Biochemist: The target is an AAA+ ATPase domain-containing protein from Bacteroidota.

Its sequence is: MAKILGVQQFLSSKKKSMDFEGAWYDLLGRPALKGSWIIWGASGSGKTSFACRLCKYLTNFGRVAYNSLEEGDSLSLQRSFEDVNMMEVSGKLVLLDQMPMEELSEKLTMRKSWDIVLIDSIQYTGMNYTQYKRLRQKHPGKLFVFISHAKGSNPDGKVAEKVMYDSGCKIYVEGFRADAKSRYLDKGQEHKPFVIWEERASLYWGDQLYKSNMEE

The starting minibinder is: QPPYRILSETVFDLVGKRFLFVEFENASGRRQFNLILYRPDAGRWFYLLSGKDAAAILDSNEDFIRRQ

Computed backbone of the complex, before any changes:
């Protein structure tokens, strides 16, 4: 059911956005509270640590569900949650233990469902791109944050790459540093990478630590 | 059964912004720091960032801290 909007109606409508601060603003600007994001990186890159920090930060803006499709309620994920003291936001966040995407979509129709869903990982969703688009279309007011494996510098697989092109925030994690291309940067805003672990990232990147490799 | 212990909490103001800096020991016994920002417009504290080194956390947010 496509909307048809007049220009005045469109321009006068209020859009939800998140007033990011600090290193989050420097990385992503002021993102809309809807659409899709993708985070990719190799094993050992700091990807999960970054995703958990982002997850916790996003609880400032809404109710969050973390769907652990790949690992479930594993010890590894538990330790990642401990590193940010996720207990501090226990009232704003739930962990979903390998919830199938069709069941997740049904729960997202409920009145007190989540505003933001992290999905770890996109490779374990079982979705093709058509199914991904249907998920987005069914839930146009929800933000989906996909975590993805990497193949080289790209998300691993055709579906993940297509989701990357559709995503408003494209976040690549390497060497304990997250770099991004965001549609939500303010005009004239300086964009810079997010340092996940200062010591390790400094050793990996040297003088390139704060120099973005992605187009603005 | 607490999964963590708070070791110290410090409220400080810097360049017109109010922060809460929390040192804690996580369930694995590792020391970590949380930086938390007070948002007057929301009337509450917003988590900002976690890290292993207090100076690194502040350095990572230096531009934000100095920005009006």
């Amino acid at each position: 059911m496509a909307k048809i909007l007049g220009v005045q109606q469109f321009l006068s409508s209020k859009k939800k956005s998140m007033d990011f601060e600090g290193a989050w603003y420097d990385l992503l600007g002021r993102p809309a509270l809807k659409g899709s994001w993708i985070i990719w990186g190799a094993s050992g890159s700091g990807k999960t640590s970054f995703a958990c920090r982002l997850c916790k930060y996003l609880t400032n803006f809404g109710r969050v569900a973390y769907n652990s499709l790949e690992e479930g309620d594993s010890l590894s994920l538990q330790r990642s949650f401990e590193d940010v003291n996720m207990m501090e936001v226990s009232g704003k966040l739930v962990l979903l233990d390998q919830m199938p995407m069709e069941e997740l979509s049904e729960k997202l129709t409920m009145r007190k469902s989540w505003d933001i869903v992290l999905i770890d990982s996109i490779q374990y969703t079982g979705m093709n791109y058509t199914q991904y688009k249907r998920l987005r279309q069914k839930h146009p007011g929800k933000l989906f944050v996909f975590i993805s494996h990497a193949k080289g510098s790209n998300p691993d697989g055709k579906v993940a790459e297509k989701v990357m092109y559709d995503s408003g925030c494209k976040i690549y994690v390497e060497g304990f540093r997250a770099d991004a291309k965001s549609r939500y940067l303010d005009k004239g805003q300086e964009h810079k990478p997010f340092v996940i672990w200062e010591e390790r990232a400094s050793l990996y990147w040297g003088d390139q630590l704060y120099k973005s490799n992605m187009e603005e | 059964q607490p999964p963590y212990r708070i070791l110290s909490e410090t409220v400080f103001d810097l360049v017109g912004k109010r922060f809460l800096f929390v040192e804690f020991e996580n369930a694995s016994g590792r020391r970590q720091f949380n930086l938390i920002l007070y948002r007057p417009d929301a009337g509450r504290w917003f988590y900002l960032l976690s890290g292993k080194d207090a100076a690194a956390i502040l350095d990572s947010n230096e531009d934000f801290i100095r920005r009006q």

All the structures and binding effects we discuss are computed predictions, not laboratory measurements.

What does p.Asp59Arg do in the binder's helix?

Structural biologist: It ranks far lower than the starting design, our incumbent. Asp59 has no stable contact with the target, and the arginine variant cannot be placed with confidence, so the contacts leave this loss unexplained.

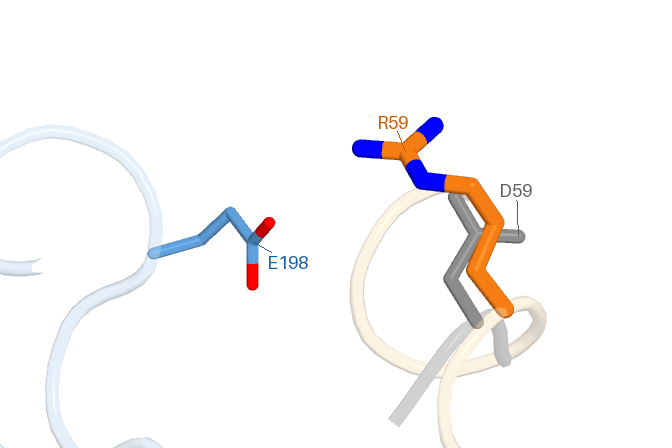
Replacement p.Asp59Arg overlaid on the incumbent's pose near target Glu198, with the old side chain gray, the new one orange and the target residue blue. Throughout, dashed lines are the polar contacts of just the one model drawn; the text follows the consensus of the predictions, so the two can differ.

Biochemist: What about p.Phe24Gln, in the binder's second strand?

Structural biologist: That is a large predicted loss. The phenylalanine ring rests against target Asn85, whereas glutamine gives no reliable binding arrangement. A flexible, polar side chain probably cannot replace that flat, nonpolar surface.

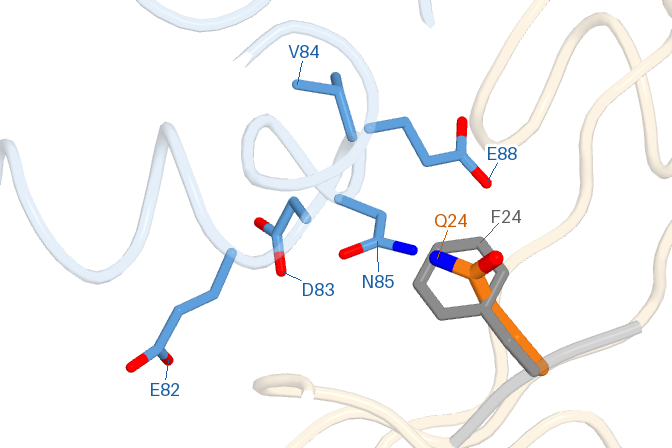
Replacement p.Phe24Gln overlaid on the incumbent's pose, with target Glu82 through Asn85 and Glu88.

Biochemist: And p.Asn61Leu, in the helix?

Structural biologist: It scores below the incumbent. Binder Asn61 forms a hydrogen bond to the backbone of target Ala23. Leucine is similar in size, but its side chain cannot make that bond, which may explain the loss. How this variant would sit is uncertain.

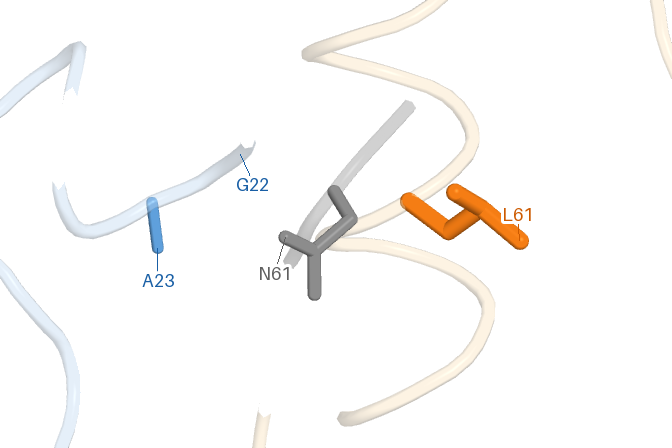
Replacement p.Asn61Leu beside target Gly22 and Ala23.

Biochemist: How does p.Phe24Trp fare?

Structural biologist: Predicted affinity is far lower. The incumbent's contact with target Asn85 gives way to a complex too uncertain to interpret. Since glutamine also loses here, I infer that the site favors phenylalanine's particular size and shape, and that being aromatic is not enough.

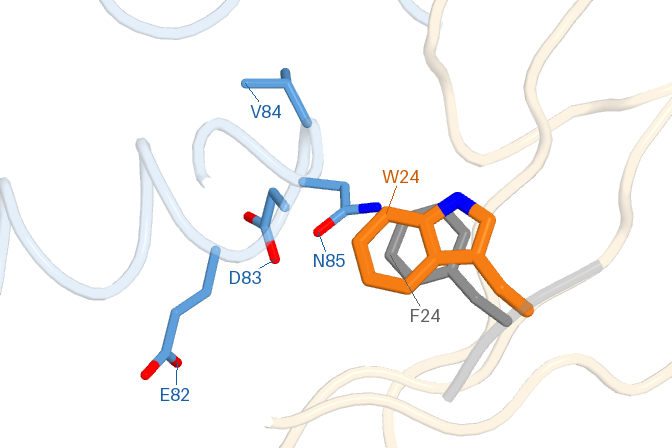
Replacement p.Phe24Trp with target Glu82 through Asn85.

Biochemist: What happens with p.Arg39Asn, in the third strand?

Structural biologist: The variant ranks lower. Binder Arg39 lies against target Glu21 and forms a salt bridge with it. Asparagine is shorter and neutral, so it presumably gives up that attraction, although there is no dependable pose to inspect.

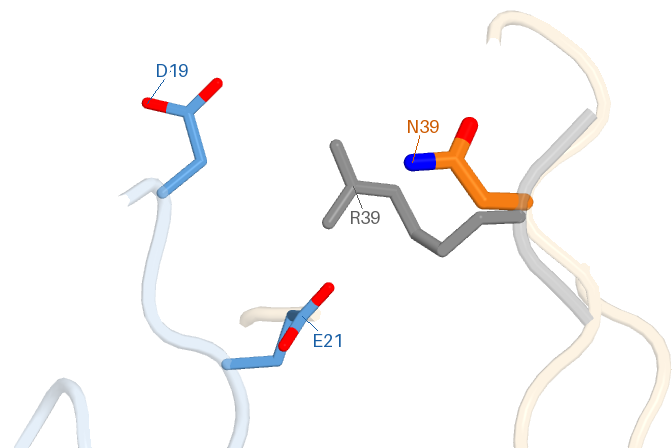
Replacement p.Arg39Asn overlaid on the incumbent's pose, with target Asp19 and Glu21.

Biochemist: And p.Tyr47Lys, in the fourth strand?

Structural biologist: It scores far below the incumbent. Tyr47 nestles against target Lys56 and Tyr57 while its backbone hydrogen-bonds to target Asn60. The variant's placement is unclear, but removing the ring and bringing a positive charge near that target lysine could both be costly.

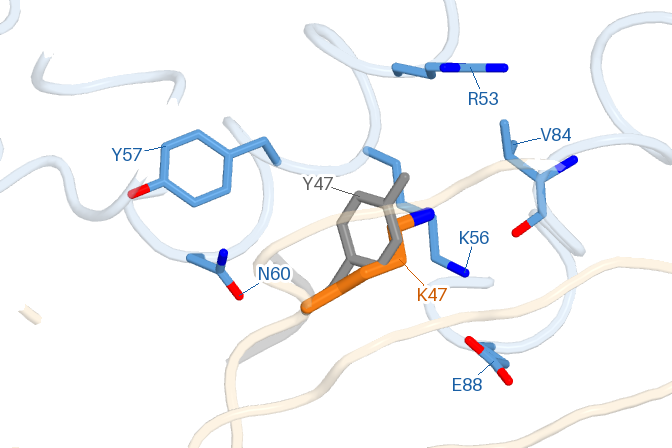
Replacement p.Tyr47Lys overlaid on the incumbent's pose, with target residues including Lys56, Tyr57 and Asn60.

Biochemist: What does p.Leu37Arg do, in the third strand?

Structural biologist: It brings a large predicted gain, and this variant becomes the incumbent. Leucine only leans against target Glu21, whereas arginine forms a salt bridge with it. A positive side chain seems a better partner for this acidic loop residue, even though binder Arg67 loses its salt bridge to target Asp26.

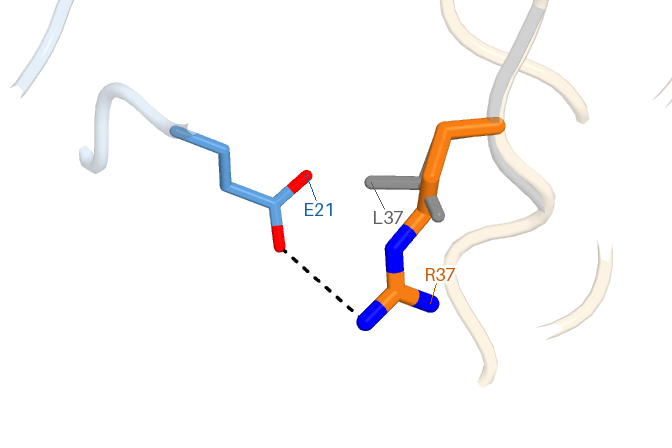
Replacement p.Leu37Arg beside target Glu21.

Biochemist: With that carried forward, what about p.Asn26Thr, in the second strand?

Structural biologist: This ranks far higher and is kept too. Asparagine's hydrogen bond to target Asp83 is exchanged for threonine's close contact with target Glu82. Binder Arg30 gains a salt bridge to that glutamate, though it also approaches the positive target Arg79, and binder Gln32 settles against target Asp83. Threonine's branched side chain suits strands, so it may help position its neighbors.

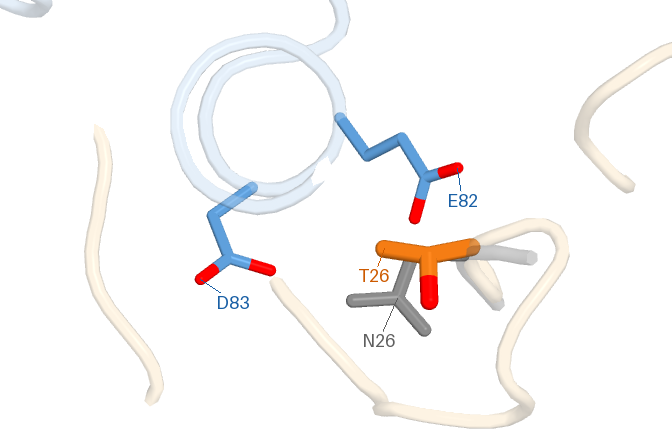
Replacement p.Asn26Thr with target Glu82 and Asp83.

Biochemist: How do p.Trp45Thr and p.Phe46Thr fare together, in the fourth strand?

Structural biologist: Predicted affinity is much lower. Binder Trp45 only grazes target Asn60, while binder Phe46 lies against target Asn60 and Phe61. With both threonines, no trustworthy pose emerges. Lost aromatic packing is a plausible cause, but neither replacement can be blamed individually.

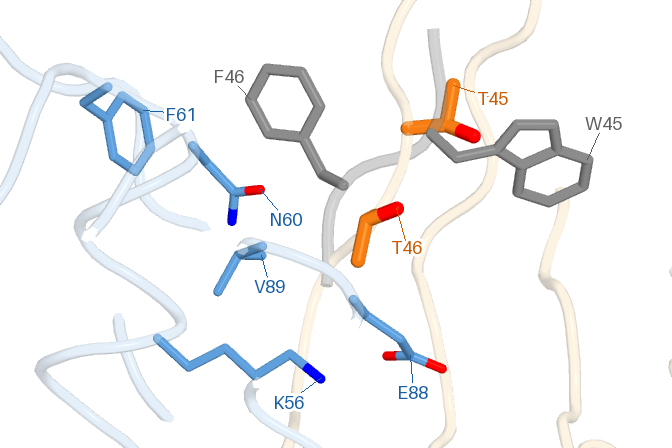
Replacements p.Trp45Thr and p.Phe46Thr overlaid on the incumbent's pose, with target residues including Asn60 and Phe61.

Biochemist: And p.Ile36Tyr in the third strand, with p.Ser60Ala in the helix?

Structural biologist: The pair scores above the incumbent and takes its place. Ile36 has no consistent target contact, but tyrosine reaches target Glu88, lying against it and hydrogen-bonding to it. Binder Asn34 loses its own bond to that glutamate, while binder Gln32 gains one to the backbone of target Asp83. Position 60 merely skims the target as either serine or alanine. The tyrosine's reach and hydroxyl may help, but the gain belongs to the pair.

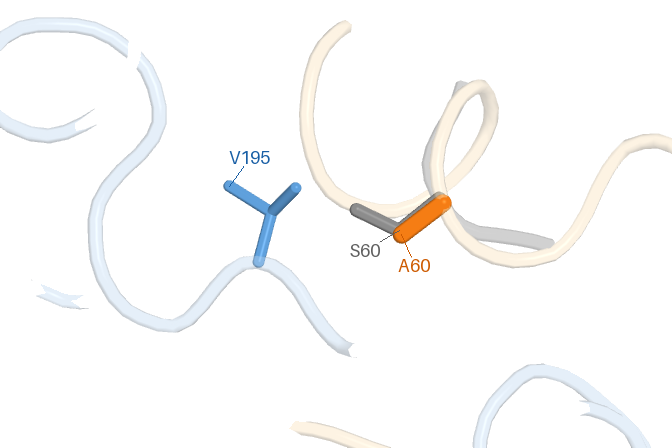
Replacement p.Ser60Ala near target Val195.

Biochemist: What about p.Asn34Ser in the third strand, with p.Phe64Arg in the helix?

Structural biologist: Together they give a large predicted loss. Asn34 hydrogen-bonds to the backbone of target Val84, while the shorter serine makes only glancing contacts. Phe64 covers target Glu21 and Gly22, and arginine retains only the glycine contact. Binder Tyr36 gains a hydrogen bond to target Lys56, but binder Ser28 and Gln32 lose theirs. This variant alone cannot apportion the cost.

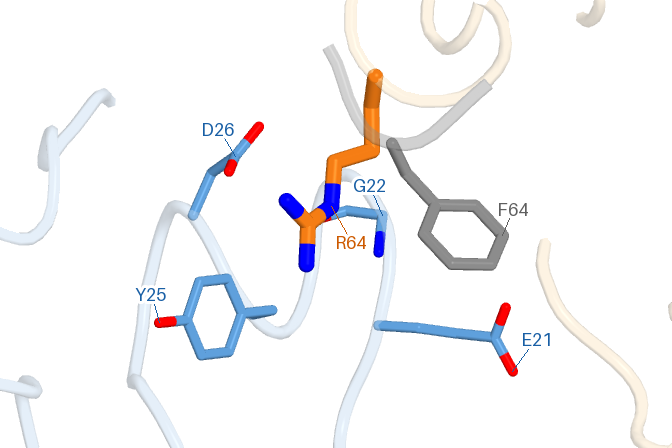
Replacement p.Phe64Arg in the paired variant, with target Glu21, Gly22, Tyr25 and Asp26.

Biochemist: How does p.Gln32Asn compare, in the third strand?

Structural biologist: It ranks about level, so the incumbent stays. The shorter amide preserves the hydrogen bond to the backbone of target Asp83 but loses the snug contact with that residue, while binder Ser50 gains contact with target Arg53. Either amide appears acceptable here.

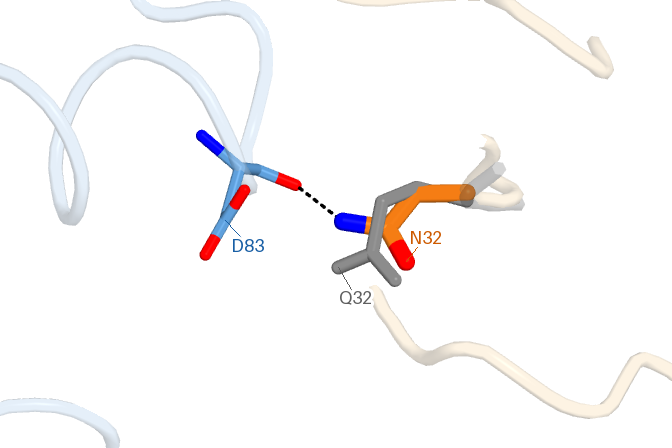
Replacement p.Gln32Asn beside target Asp83.

Biochemist: What does p.Phe64Arg do alone?

Structural biologist: It ranks lower than the incumbent. Here arginine touches target Gly22, Ala23 and Asp26, forming a salt bridge with the aspartate. However, it gives up the ring's contact with target Glu21, and binder Arg39 no longer rests against that glutamate. The new salt bridge apparently does not compensate. The larger loss alongside p.Asn34Ser suggests that the serine adds a cost in that pairing.

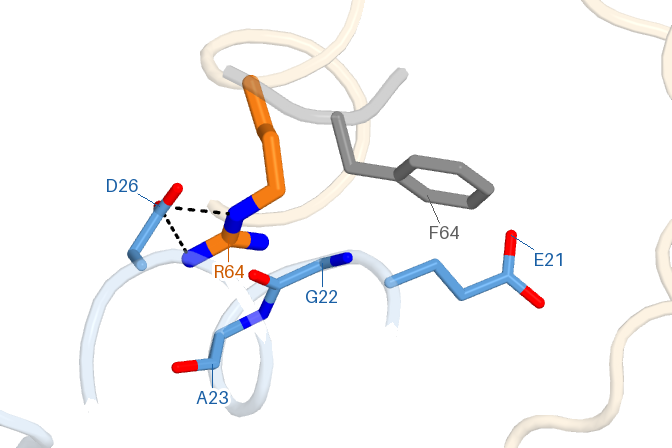
Replacement p.Phe64Arg with target Glu21, Gly22, Ala23 and Asp26.

Biochemist: And p.Phe24Pro, in the second strand?

Structural biologist: Predicted affinity is lower. In this incumbent, Phe24 spans target Asp83, Val84 and Asn85, whereas proline reaches only Asn85. Binder Gln32 picks up contacts, but binder Thr26 and Ser28 lose theirs with target Glu82, and binder Arg30 loses its salt bridge to target Asp83. Proline is smaller and lacks a backbone NH, so it may both reduce packing and disturb the strand.

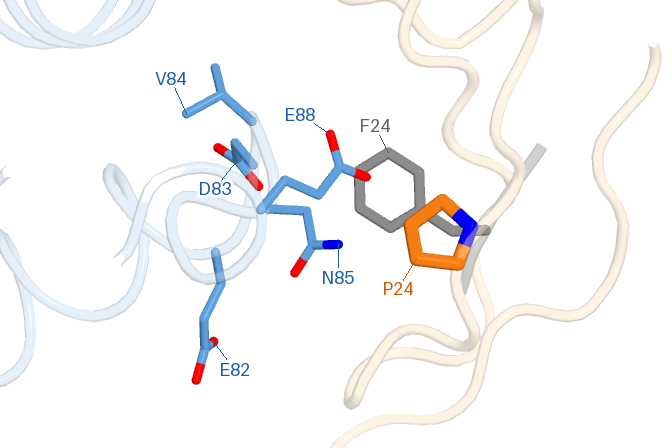
Replacement p.Phe24Pro with target Glu82 through Asn85 and Glu88.

Biochemist: What about p.Ser28Gln in a loop, with p.Leu48Phe in the fourth strand?

Structural biologist: That variant scores far below the incumbent. Serine's hydrogen bond to target Glu82 disappears, and glutamine lies against target Arg79 instead. Phenylalanine keeps leucine's contact with target Glu21 and its backbone bond to target Trp24, and adds packing against target Gly22 and Trp24. Meanwhile, binder Arg37 loses its close fit against Glu21. The missing bond or crowding by the ring could be responsible, but their effects are not separated.

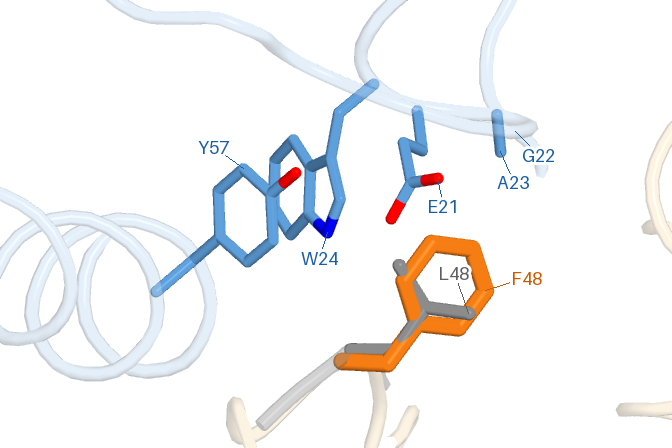
Replacement p.Leu48Phe with target Glu21 through Trp24 and Tyr57.

Biochemist: How does p.Phe64Val fare?

Structural biologist: It is a predicted loss. Valine touches target Glu21 and Gly22, as phenylalanine does, but binder Arg39 loses its packing against that glutamate and binder Gln32 its bond to target Asp83. Valine offers less surface and suits helices less well, either of which might matter.

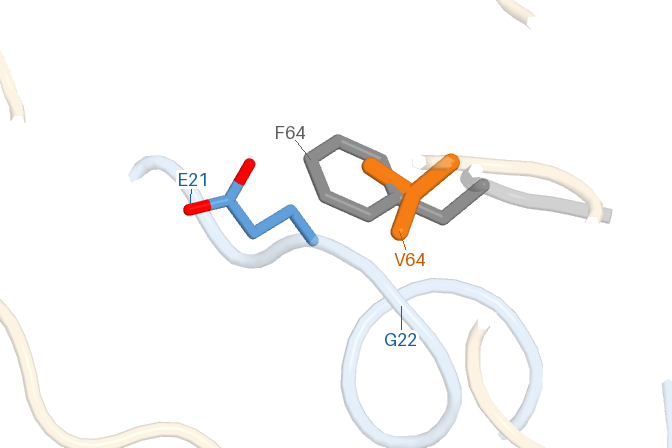
Replacement p.Phe64Val beside target Glu21 and Gly22.

Biochemist: And p.Phe64Tyr?

Structural biologist: It ranks lower. Tyrosine retains the ring's contacts with target Glu21 and Gly22 and adds a hydrogen bond to the glutamate. Binder Gln32 again loses its bond to target Asp83, but the contacts offer no clear explanation. Taken with arginine and valine, this suggests a preference for a large, wholly nonpolar side chain.

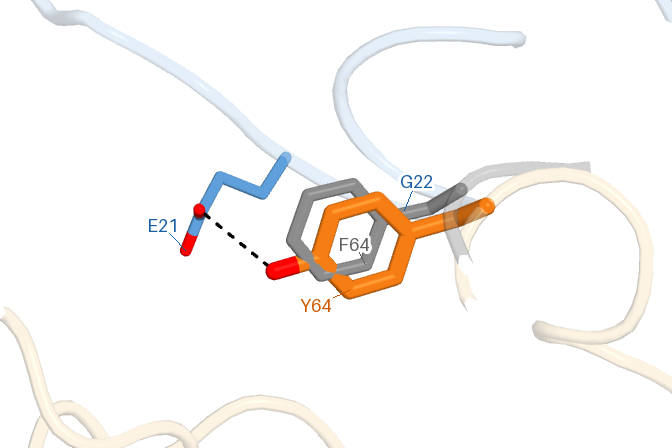
Replacement p.Phe64Tyr beside target Glu21 and Gly22.

Biochemist: What does p.Arg67Trp do, in the binder's tail?

Structural biologist: It scores below the incumbent. Arginine only brushes target Tyr25, and tryptophan finds no lasting contact. Exposing a large hydrophobic group may be unfavorable, though the contacts themselves do not account for the loss.

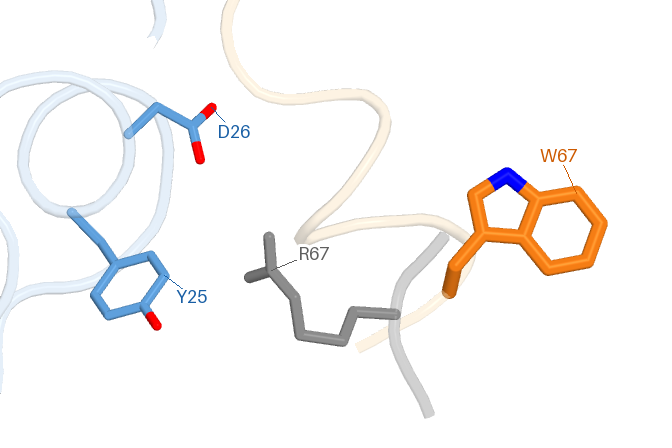
Replacement p.Arg67Trp near target Tyr25 and Asp26.

Biochemist: Which design ranks highest overall?

Structural biologist: The incumbent carrying p.Asn26Thr, p.Ile36Tyr, p.Leu37Arg and p.Ser60Ala. Its predicted affinity is far higher than the starting design's, and its interface is modelled with confidence.

Its sequence is: QPPYRILSETVFDLVGKRFLFVEFETASGRRQFNLYRYRPDAGRWFYLLSGKDAAAILDANEDFIRRQ

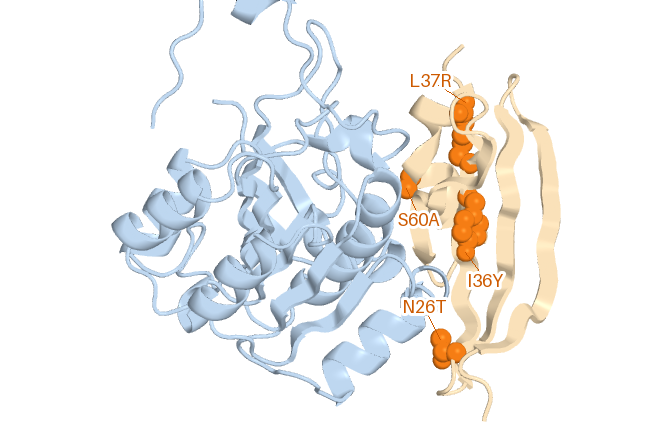
The whole final complex, with the target pale blue, the binder pale orange and side chains that differ from the start as orange spheres.

Biochemist: So what does this target want from a binder?

Structural biologist: The predictions favor positive and polar partners for its acidic residues, together with well-fitted aromatic rings. At the target loop around Asp19 and Glu21, that means arginines at binder positions 37 and 39, with binder Phe64 alongside and binder Asn61 bonding to the nearby backbone.

Along target Glu82 to Glu88, they favor phenylalanine at binder position 24, threonine at 26 and either amide at 32. Binder Arg30 supplies salt bridges there, and binder Ser28, Asn34 and Tyr36 supply hydrogen bonds, though none of these is varied alone. Against the target helix from Lys56 to Phe61, they favor binder Tyr47 and keeping the binder's Trp45 and Phe46 pair.

The predictions argue against trading those rings for small or charged side chains, and even against close aromatic substitutes at binder positions 24 and 64. They also disfavor arginine at 59 and tryptophan at 67, despite little direct contact at either position. An extra hydrogen bond or salt bridge does not ensure a predicted gain, especially where the existing side chain already fits.